# Antibody substitutions against Ferredoxin III

An arginine on a helix, two residues past a loop cysteine, marked the site on Ferredoxin III from Alphaproteobacteria against which an antibody Fv was varied. Every effect on binding described here, like every structure, came from computation and was not measured.

Target sequence: MSSFKTRDGTDYTPLYLTDINGATCIGCGRCFKVCPQSVMTLYGVDEAGEVLGIVTEDDDDDFDGELNRKIMKVEHPGACIGCNACARVCPKNCQTHVPAGELAA

Starting Fv: VH: QVQLVQSGAEVKKPGASVKVSCKAFGYTVTDDYAHWVRQAPGQGLEWVGWIHYYNGKTNYAQKFQGRVTMTRDTSISTAYMELSRLRSDDTAVYYCARDPGNETYFDIWGQGTMVTVSS VL: DIQMTQSPSSVSASVGDRVTIACRASESVDIYLNWYQQRPGKAPQLLIYAADKLQSGVPSRFSGSGSGTDFTLTINSLQPEDFATYYCQQDYYLPWTFGGGTKLEIK

This is the structural model for those sequences.
């Protein structure tokens, strides 16, 4: 089908982010920081894994002592441009990417 | 007190394999990563790869892909690195190092295991 | 792979001196730069992580600075136990890579 190319004409396949493994995510925010789009959101979760709220880089909210850990979630998958930058910076290999043309609509 | 203790020195011939162990003391390994880093005599440090204790997932530096296998046994808090088809330039001290799971730096290192590959 | 270049490769200094070691990454590694000390015959030990954060138990005469591609380790008031080799290491992009080392020798 249609192919994508680098500026010098090399074939390029976008790799779209579809999932982040919350069990191995360390909440470091690297993937969010390098993403050129608003694909992901960092959440605080309690000991049971229930979402407490959104966490930002400058926020030290501990949610009244309930904060157990932070996890990154895929919030707006449709905004992903397939650049794969988030996989390159994930130190724990938490992310699943799917090549363009293999996505279900 | 946390400590990593590695298996003893090995002397191998080219083409053989070596398996180095790294046993953790002072805590039960769970969500930690074991990393392997090697150092040829008189040279700098080279990252080989990591294994996650809980799920067994691995990530190897491309240079070692196809020759290295990392495994673990959580019941005895031990990680293993096996390097196959050894060559003389694999002669090095092999270190295991702990990544505490919620970080990416190596806060605890094993004492090192000298692997010598010679004919 | 990100190349890490340390300079100088060796330094001669006296006890009490201030020593500065540079580390340069071939691409930006943001703040994800660690420093290790390796005494002769020993395993490396973490000194600094995240460019400027001092590991627990490390003397305050050690400090780190920098971001992006250019980083510095500084040892203020050098002590006899500081004669070792120092390595920078980036943990931003896999594979994680180390600098070639800087050997600090007594003058």
């Amino acid at each position: 089908m249609s192919s994508f190319k680098t500026r010098d004409g090399t074939d390029y396949t976008p790799l779209y982010l579809t999932d982040i493994n919350g069990a191995t995510c360390i909440g470091c925010g690297r993937c969010f920081k390098v993403c050129p789009q608003s694909v992901m959101t960092l959440y605080g979760v309690d000991e049971a894994g229930e979402v407490l709220g959104i966490v930002t880089e400058d926020d030290d909210d501990d949610f009244d002592g309930e904060l157990n850990r932070k996890i990154m979630k895929v919030e707006h998958p449709g905004a992903c441009i397939g650049c794969n930058a988030c996989a390159r910076v994930c130190p724990k290999n938490c992310q699943t990417h799917v090549p363009a043309g293999e996505l279900a609509a | 007190q946390v400590q990593l203790v590695q298996s003893g020195a090995e002397v191998k011939k080219p083409g053989a394999s070596v398996k180095v162990s790294c046993k953790a003391f002072g805590y039960t390994v769970t969500d930690d990563y074991a990393h392997w880093v090697r150092q040829a005599p008189g040279q700098g440090l080279e990252w080989v790869g990591w294994i996650h204790y809980y799920n067994g997932k691995t990530n190897y530096a491309q240079k070692f892909q196809g020759r290295v296998t990392m495994t673990r046994d959580t019941s005895i808090s031990t990680a293993y690195m096996e390097l196959s088809r050894l060559r003389s330039d694999d002669t090095a001290v092999y270190y295991c190092a702990r990544d505490p799971g919620n970080e990416t730096y190596f806060d605890i290192w094993g004492q090192g295991t000298m692997v010598t590959v010679s004919s | 792979d990100i190349q890490m270049t340390q300079s100088p490769s060796s330094v001669s200094a006296s006890v009490g001196d201030r020593v500065t070691i540079a580390c340069r990454a071939s691409e930006s590694v943001d703040i994800y730069l660690n420093w290790y000390q390796q005494r002769p015959g020993k395993a490396p030990q973490l000194l600094i992580y995240a460019a400027d954060k001092l590991q627990s138990g490390v003397p305050s005469r050690f400090s780190g600075s920098g971001s992006g591609t250019d980083f510095t380790l500084t040892i203020n008031s050098l002590q006899p136990e500081d004669f070792a080799t120092y390595y920078c290491q980036q943990d931003y992009y896999l594979p994680w890579t180390f600098g070639g080392g800087t050997k600090l020798e007594i003058k």

Residues are numbered sequentially along each chain. Antibody residues are labelled heavy or light, and all others belong to the target. Each mutant was made from, and compared with, the best design so far, called the baseline.

## Mutant 1

Heavy K57Q, heavy G101Q and light L94M replaced a lysine bonded to the backbone of target N93, a glycine grazing I26 and K92, and a leucine grazing R88 and C90. Predicted binding was about the same, so the baseline stayed. Heavy Q57 kept the lysine's contacts, heavy Q101 made no lasting ones, and light M94 gained packing against P91 and a backbone hydrogen bond with R88, to no net benefit.

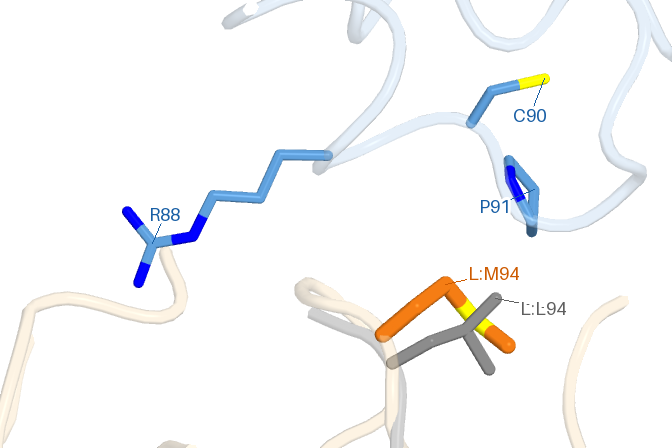
Light L94M is shown with the old side chain in gray, the new one in orange, and target R88, C90 and P91 in blue. Each close-up shows one of several predicted models, with close polar atoms joined by dashes; the text goes by what most predictions agree on, which may be fewer bonds.

## Mutant 2

Heavy Y33F took the hydroxyl off a ring lying against K92, while heavy T104I replaced a CDR-H3 threonine that hydrogen-bonded to R30 and touched P91. This was a poorer predicted binder, and it could not be placed reliably on the target. Isoleucine's inability to make that hydrogen bond offered one explanation, but either substitution could have been responsible.

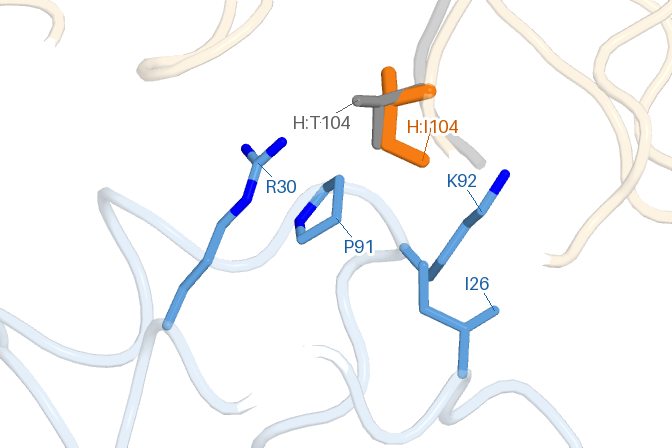
Heavy T104I is shown with target I26, R30, P91 and K92.

## Mutant 3

Heavy N59S changed a CDR-H2 residue with no lasting contact, and light L94K changed the CDR-L3 leucine skimming R88 and C90. The pair gave a better predicted binder and became the baseline. Light K94 hydrogen-bonded to N93 and the C90 backbone, while heavy S59 just brushed N93. A long side chain ending in an amine probably suited this loop's oxygen atoms, to which leucine's side chain cannot bond.

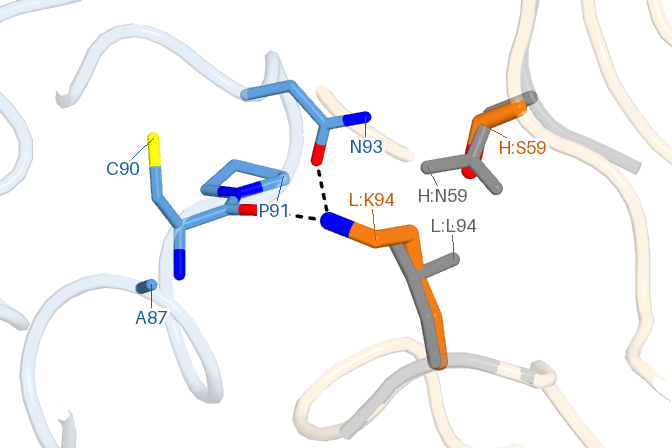
Light L94K and heavy N59S are shown with target A87, C90, P91 and N93.

## Mutant 4

Heavy Y33W and heavy T104W enlarged the tyrosine against K92 and the threonine beside R30 and P91. A far poorer predicted binder resulted, with no dependable model of the complex. One or both indole rings may have been too bulky to fit.

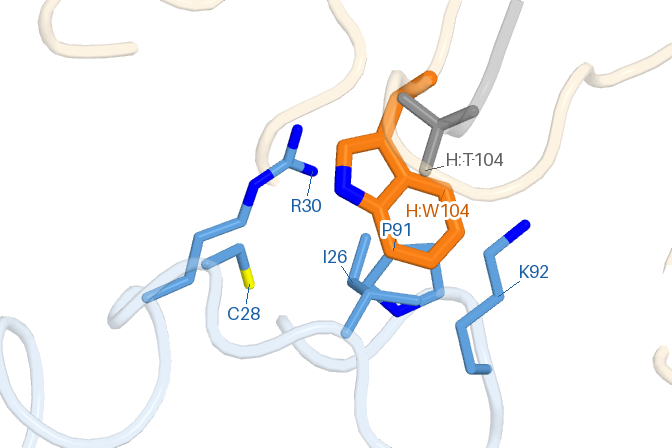
Heavy T104W is shown with target I26, C28, R30, P91 and K92.

## Mutant 5

Heavy N102D put a negative charge on a CDR-H3 residue in glancing contact with I26. The mutant was a comparable predicted binder and was not kept. The aspartate likewise only grazed I26, apparently finding no partner for its charge.

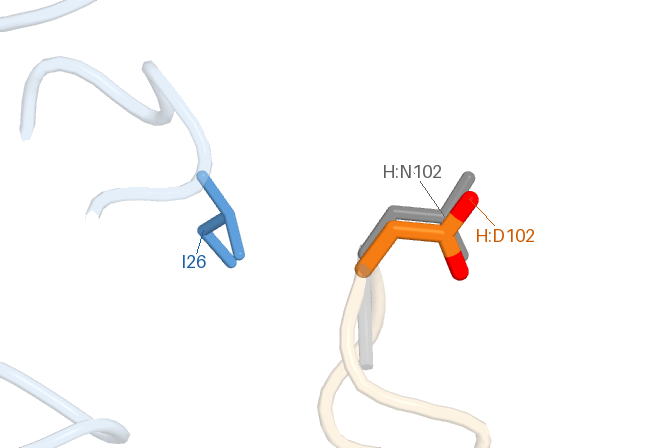
Heavy N102D is shown beside target I26.

## Mutant 6

Heavy T104I, light D30Y and light Y32L replaced the threonine bonded to R30, an aspartate salt-bridged to K33 and a ring resting on R30. Together they made a far poorer predicted binder whose position on the target was uncertain. Removing polar partners from two neighbouring positive charges was a plausible cause.

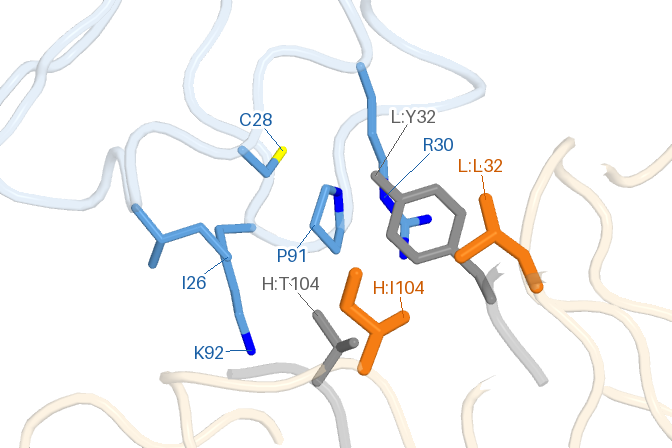
Heavy T104I and light Y32L are shown with target I26, C28, R30, P91 and K92.

## Mutant 7

Light Y93I exchanged a CDR-L3 ring lying against R88 and V89 for a branched aliphatic side chain. It produced a better predicted binder and was carried forward. The isoleucine retained only the R88 packing, so the contacts did not explain the gain.

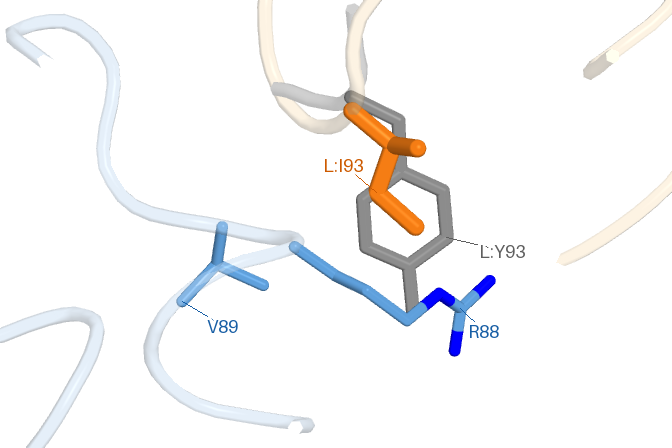
Light Y93I is shown with target R88 and V89.

## Mutant 8

Heavy N102D, near I26, was combined with light Y92F, at a ring touching V89, and light I93Y, which restored the tyrosine beside R88. The outcome was a better predicted binder, and all three entered the baseline.

Light F92 now lay against R30 and V34 as well as V89, and light Y93 regained V89. Nearby, light D30 added packing against K33, and light Y32 formed hydrogen bonds to K33 and the C28 backbone. Only light Y92F separated this design from mutant 5, which pointed to it as the source of the gain. Without its hydroxyl, the ring presumably settled more easily against the two valines.

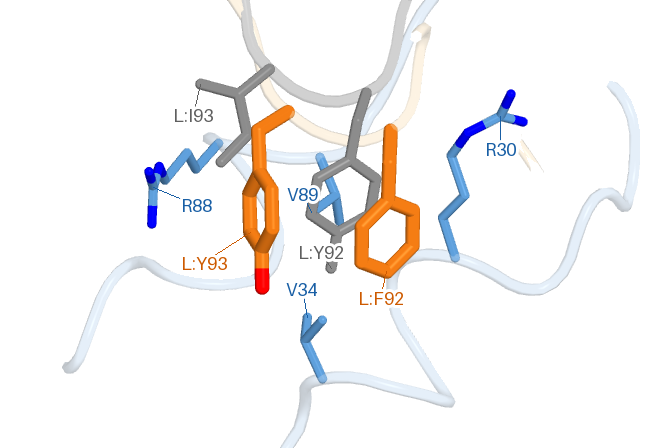
Light Y92F and light I93Y are shown with target R30, V34, R88 and V89.

## Mutant 9

Heavy Y33R replaced the ring against K92, while heavy D99N and light D91N neutralized aspartates salt-bridged to K92 and R30, respectively. The mutant was a far poorer predicted binder and had no trustworthy placement. Losing two acids and adding a cation probably conflicted with this positively charged surface.

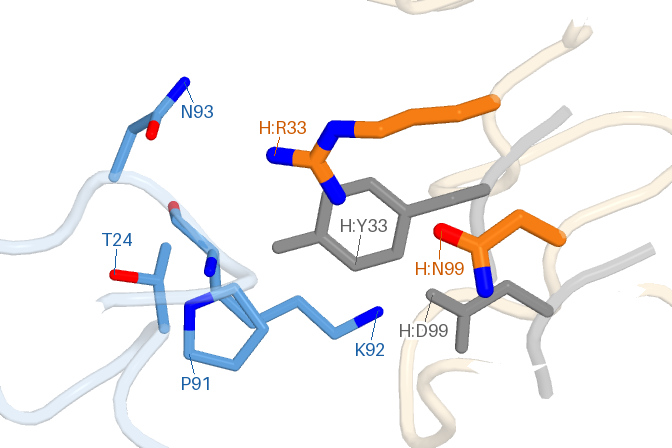
Heavy Y33R and heavy D99N are shown with target T24, P91, K92 and N93.

## Mutant 10

Heavy W50H shrank a tryptophan that covered K92 and N93 and bonded to the P91 backbone, and light D91H replaced the acid paired with R30. This gave a far poorer predicted binder. Heavy H50 only skimmed P91 and N93, and light H91 hydrogen-bonded to R30 without a salt bridge. Neighbours gained some contacts and lost others, including two with K33. The smaller ring and the missing charge may both have contributed.

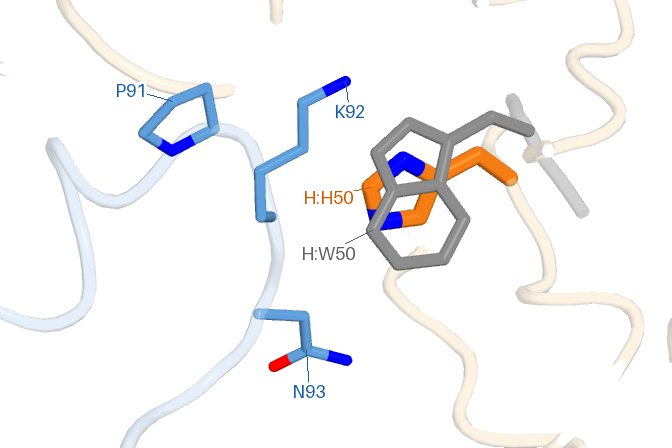
Heavy W50H is shown with target P91, K92 and N93.

## Mutant 11

Heavy E103T altered a residue bonded through its backbone to K92, light I31D one without lasting contact, and light Y32D the tyrosine touching C28, R30 and K33. Predicted binding hardly moved, and the baseline stood. Heavy T103 kept the backbone bond and light D31 stayed unengaged. Light D32 formed a salt bridge with R30, perhaps offsetting the tyrosine's two lost hydrogen bonds.

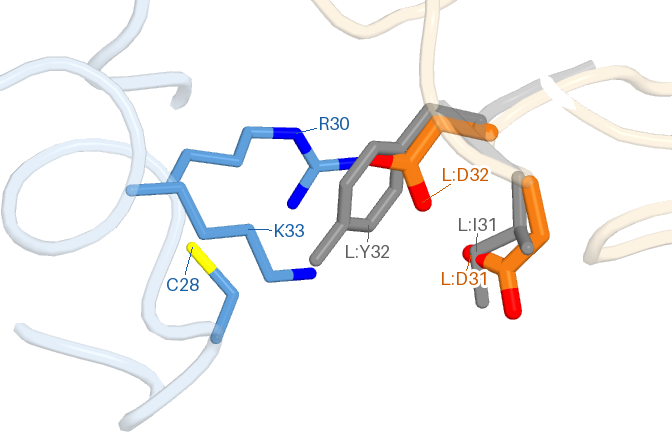
Light Y32D and light I31D are shown with target C28, R30 and K33.

## Mutant 12

Heavy S59N reverted a serine that by now hydrogen-bonded to N93, and heavy E103T again changed the glutamate beside K92. The result, a similar predicted binder, was not adopted. Heavy N59 rested against N93, and the backbone bond to K92 survived. Serine thus seemed dispensable, suggesting that light K94 had mattered more in mutant 3.

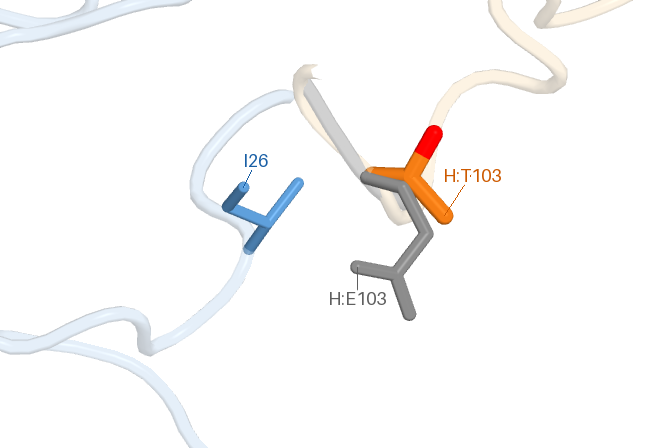
Heavy E103T is shown near target I26.

## Mutant 13

Heavy E103Q neutralized that same glutamate, and light Y32M replaced the tyrosine spanning C28, R30 and K33. Neither a better nor a poorer predicted binder emerged, leaving the baseline unchanged. Heavy Q103 held the backbone bond to K92, and light M32 kept just the R30 packing. The tyrosine's hydrogen bonds therefore appeared to add little.

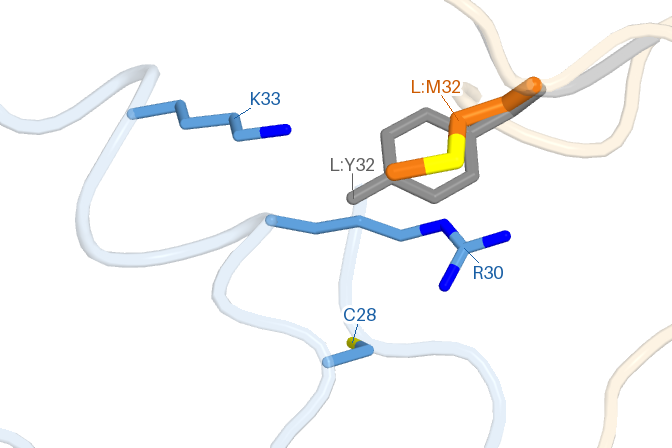
Light Y32M is shown with target C28, R30 and K33.

## Mutant 14

Heavy Y33A removed the ring against K92, and heavy S59D put an acid in place of the serine bonded to N93. The mutant was a poorer predicted binder. Heavy D59 still bonded to N93, but heavy A33 made no stable contact, and heavy W50 lost its bond to the P91 backbone. Reduced packing around K92 was a likely cause, although the added charge was not tested separately.

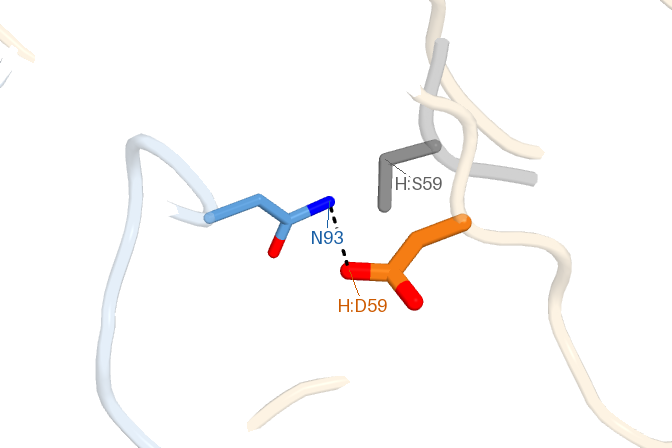
Heavy S59D is shown with target N93.

## Mutant 15

Heavy K57N shortened the lysine reaching the N93 backbone, and light D91Y replaced the aspartate paired with R30. A poorer predicted binder followed. Heavy N57 lost steady contact, light Y91 kept only its backbone bond to R30, and two neighbouring contacts with K33 disappeared. As in mutant 10, losing the R30 salt bridge may have been part of the cost.

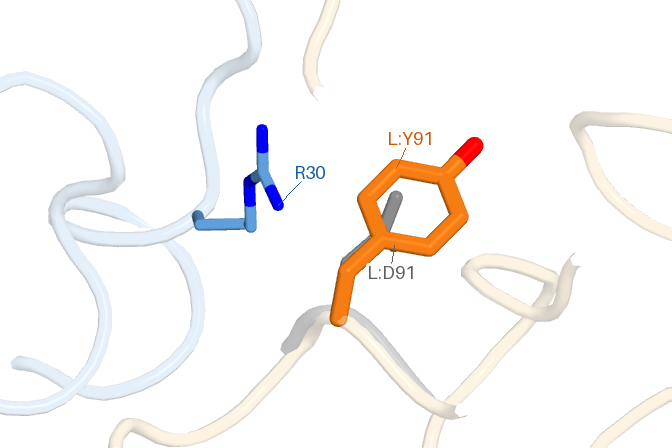
Light D91Y is shown with target R30.

## Mutant 16

Light D91E, light F92I and light Y93N changed the acid at R30 and the two rings covering R30, V34, R88 and V89. They yielded a far poorer predicted binder. Light E91 preserved the salt bridge, but light I92 and light N93 made only marginal contact. Heavy W50 also lost its P91 bond, and two K33 contacts went. Lost ring packing seemed the likeliest reason, though the longer acid could have shifted the loop.

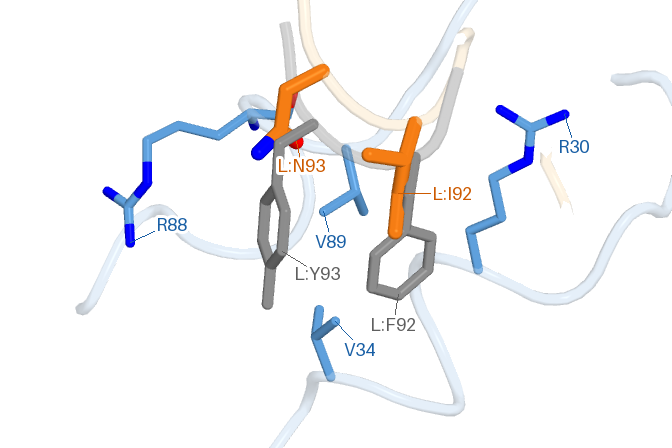
Light F92I and light Y93N are shown with target R30, V34, R88 and V89.

## Mutant 17

Light Y32W enlarged the ring at C28, R30 and K33, while light K94A truncated a lysine bonded to N93 and the backbones of A87, R88 and C90. This was a poorer predicted binder. Light W32 lay against C28 and R30 without hydrogen bonds, and light A94 merely grazed R88. Since light position 32 had tolerated other residues, the missing lysine bonds were the more probable cause.

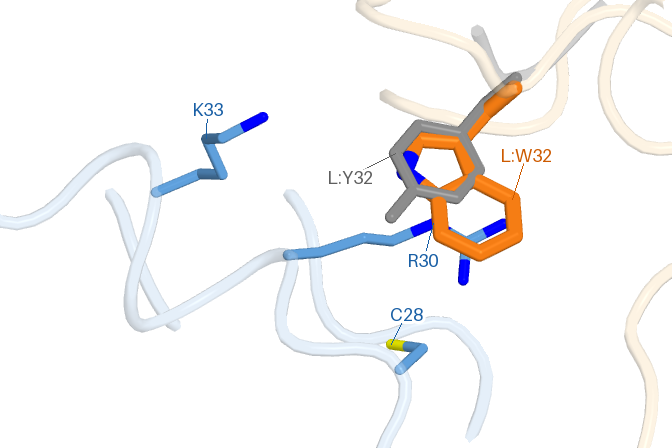
Light Y32W is shown with target C28, R30 and K33.

## Mutant 18

Heavy Y54N replaced a CDR-H2 tyrosine that had no persistent target contact. The mutant was a roughly equal predicted binder and was not retained. The asparagine was just as unengaged, consistent with a position outside the interface.

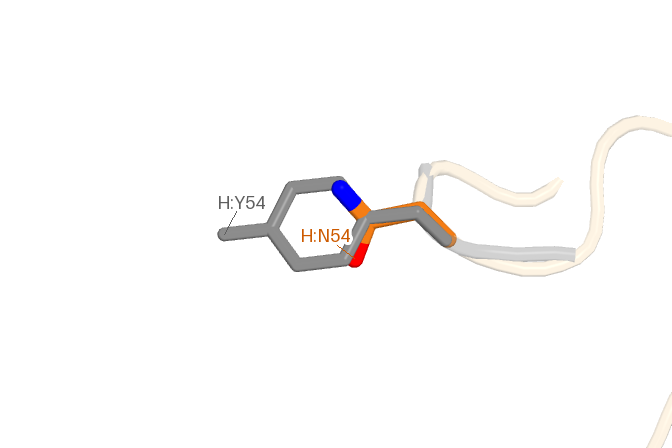
Heavy Y54N is shown with no target residue near enough to draw.

## The final design

Mutant 8 was the best overall and a far better predicted binder than the start, with a confidently modelled interface. Its net substitutions were heavy N59S, heavy N102D, light Y92F and light L94K.

Final Fv: VH: QVQLVQSGAEVKKPGASVKVSCKAFGYTVTDDYAHWVRQAPGQGLEWVGWIHYYNGKTSYAQKFQGRVTMTRDTSISTAYMELSRLRSDDTAVYYCARDPGDETYFDIWGQGTMVTVSS VL: DIQMTQSPSSVSASVGDRVTIACRASESVDIYLNWYQQRPGKAPQLLIYAADKLQSGVPSRFSGSGSGTDFTLTINSLQPEDFATYYCQQDFYKPWTFGGGTKLEIK

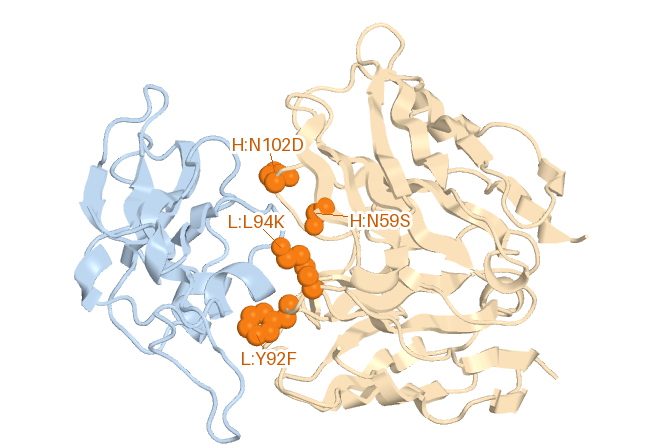
The whole final complex is shown with the target in pale blue, the antibody in pale orange, and side chains differing from the start as orange spheres.

## What the predictions favored

The predictions favored acids facing the target's positive charges, with rings alongside. Light D91 paired with R30, heavy D99 with K92 and light D30 with K33. Heavy Y33 and heavy W50 lay against K92, while the small, polar heavy T104 bonded to R30 and shared P91 with light W96, which was never varied.

In CDR-L3, they favored phenylalanine at light 92, against V34 and V89, and lysine at light 94, donating hydrogen bonds to the stretch from A87 to N93. Light 93 accepted tyrosine or isoleucine against R88. Isoleucine did better beside light Y92 but was not tried beside light F92. Light 32 and heavy 54, 59, 102 and 103 had room for variation.

The changes to avoid were those recurring in poorer predicted binders: removing the salt-bridging acids, cutting back the rings at K92 or V89, and putting a larger hydrophobic residue at heavy 104. Truncating light K94 also accompanied a poorer prediction. All came in combination with other substitutions, so the cost of each remained an inference.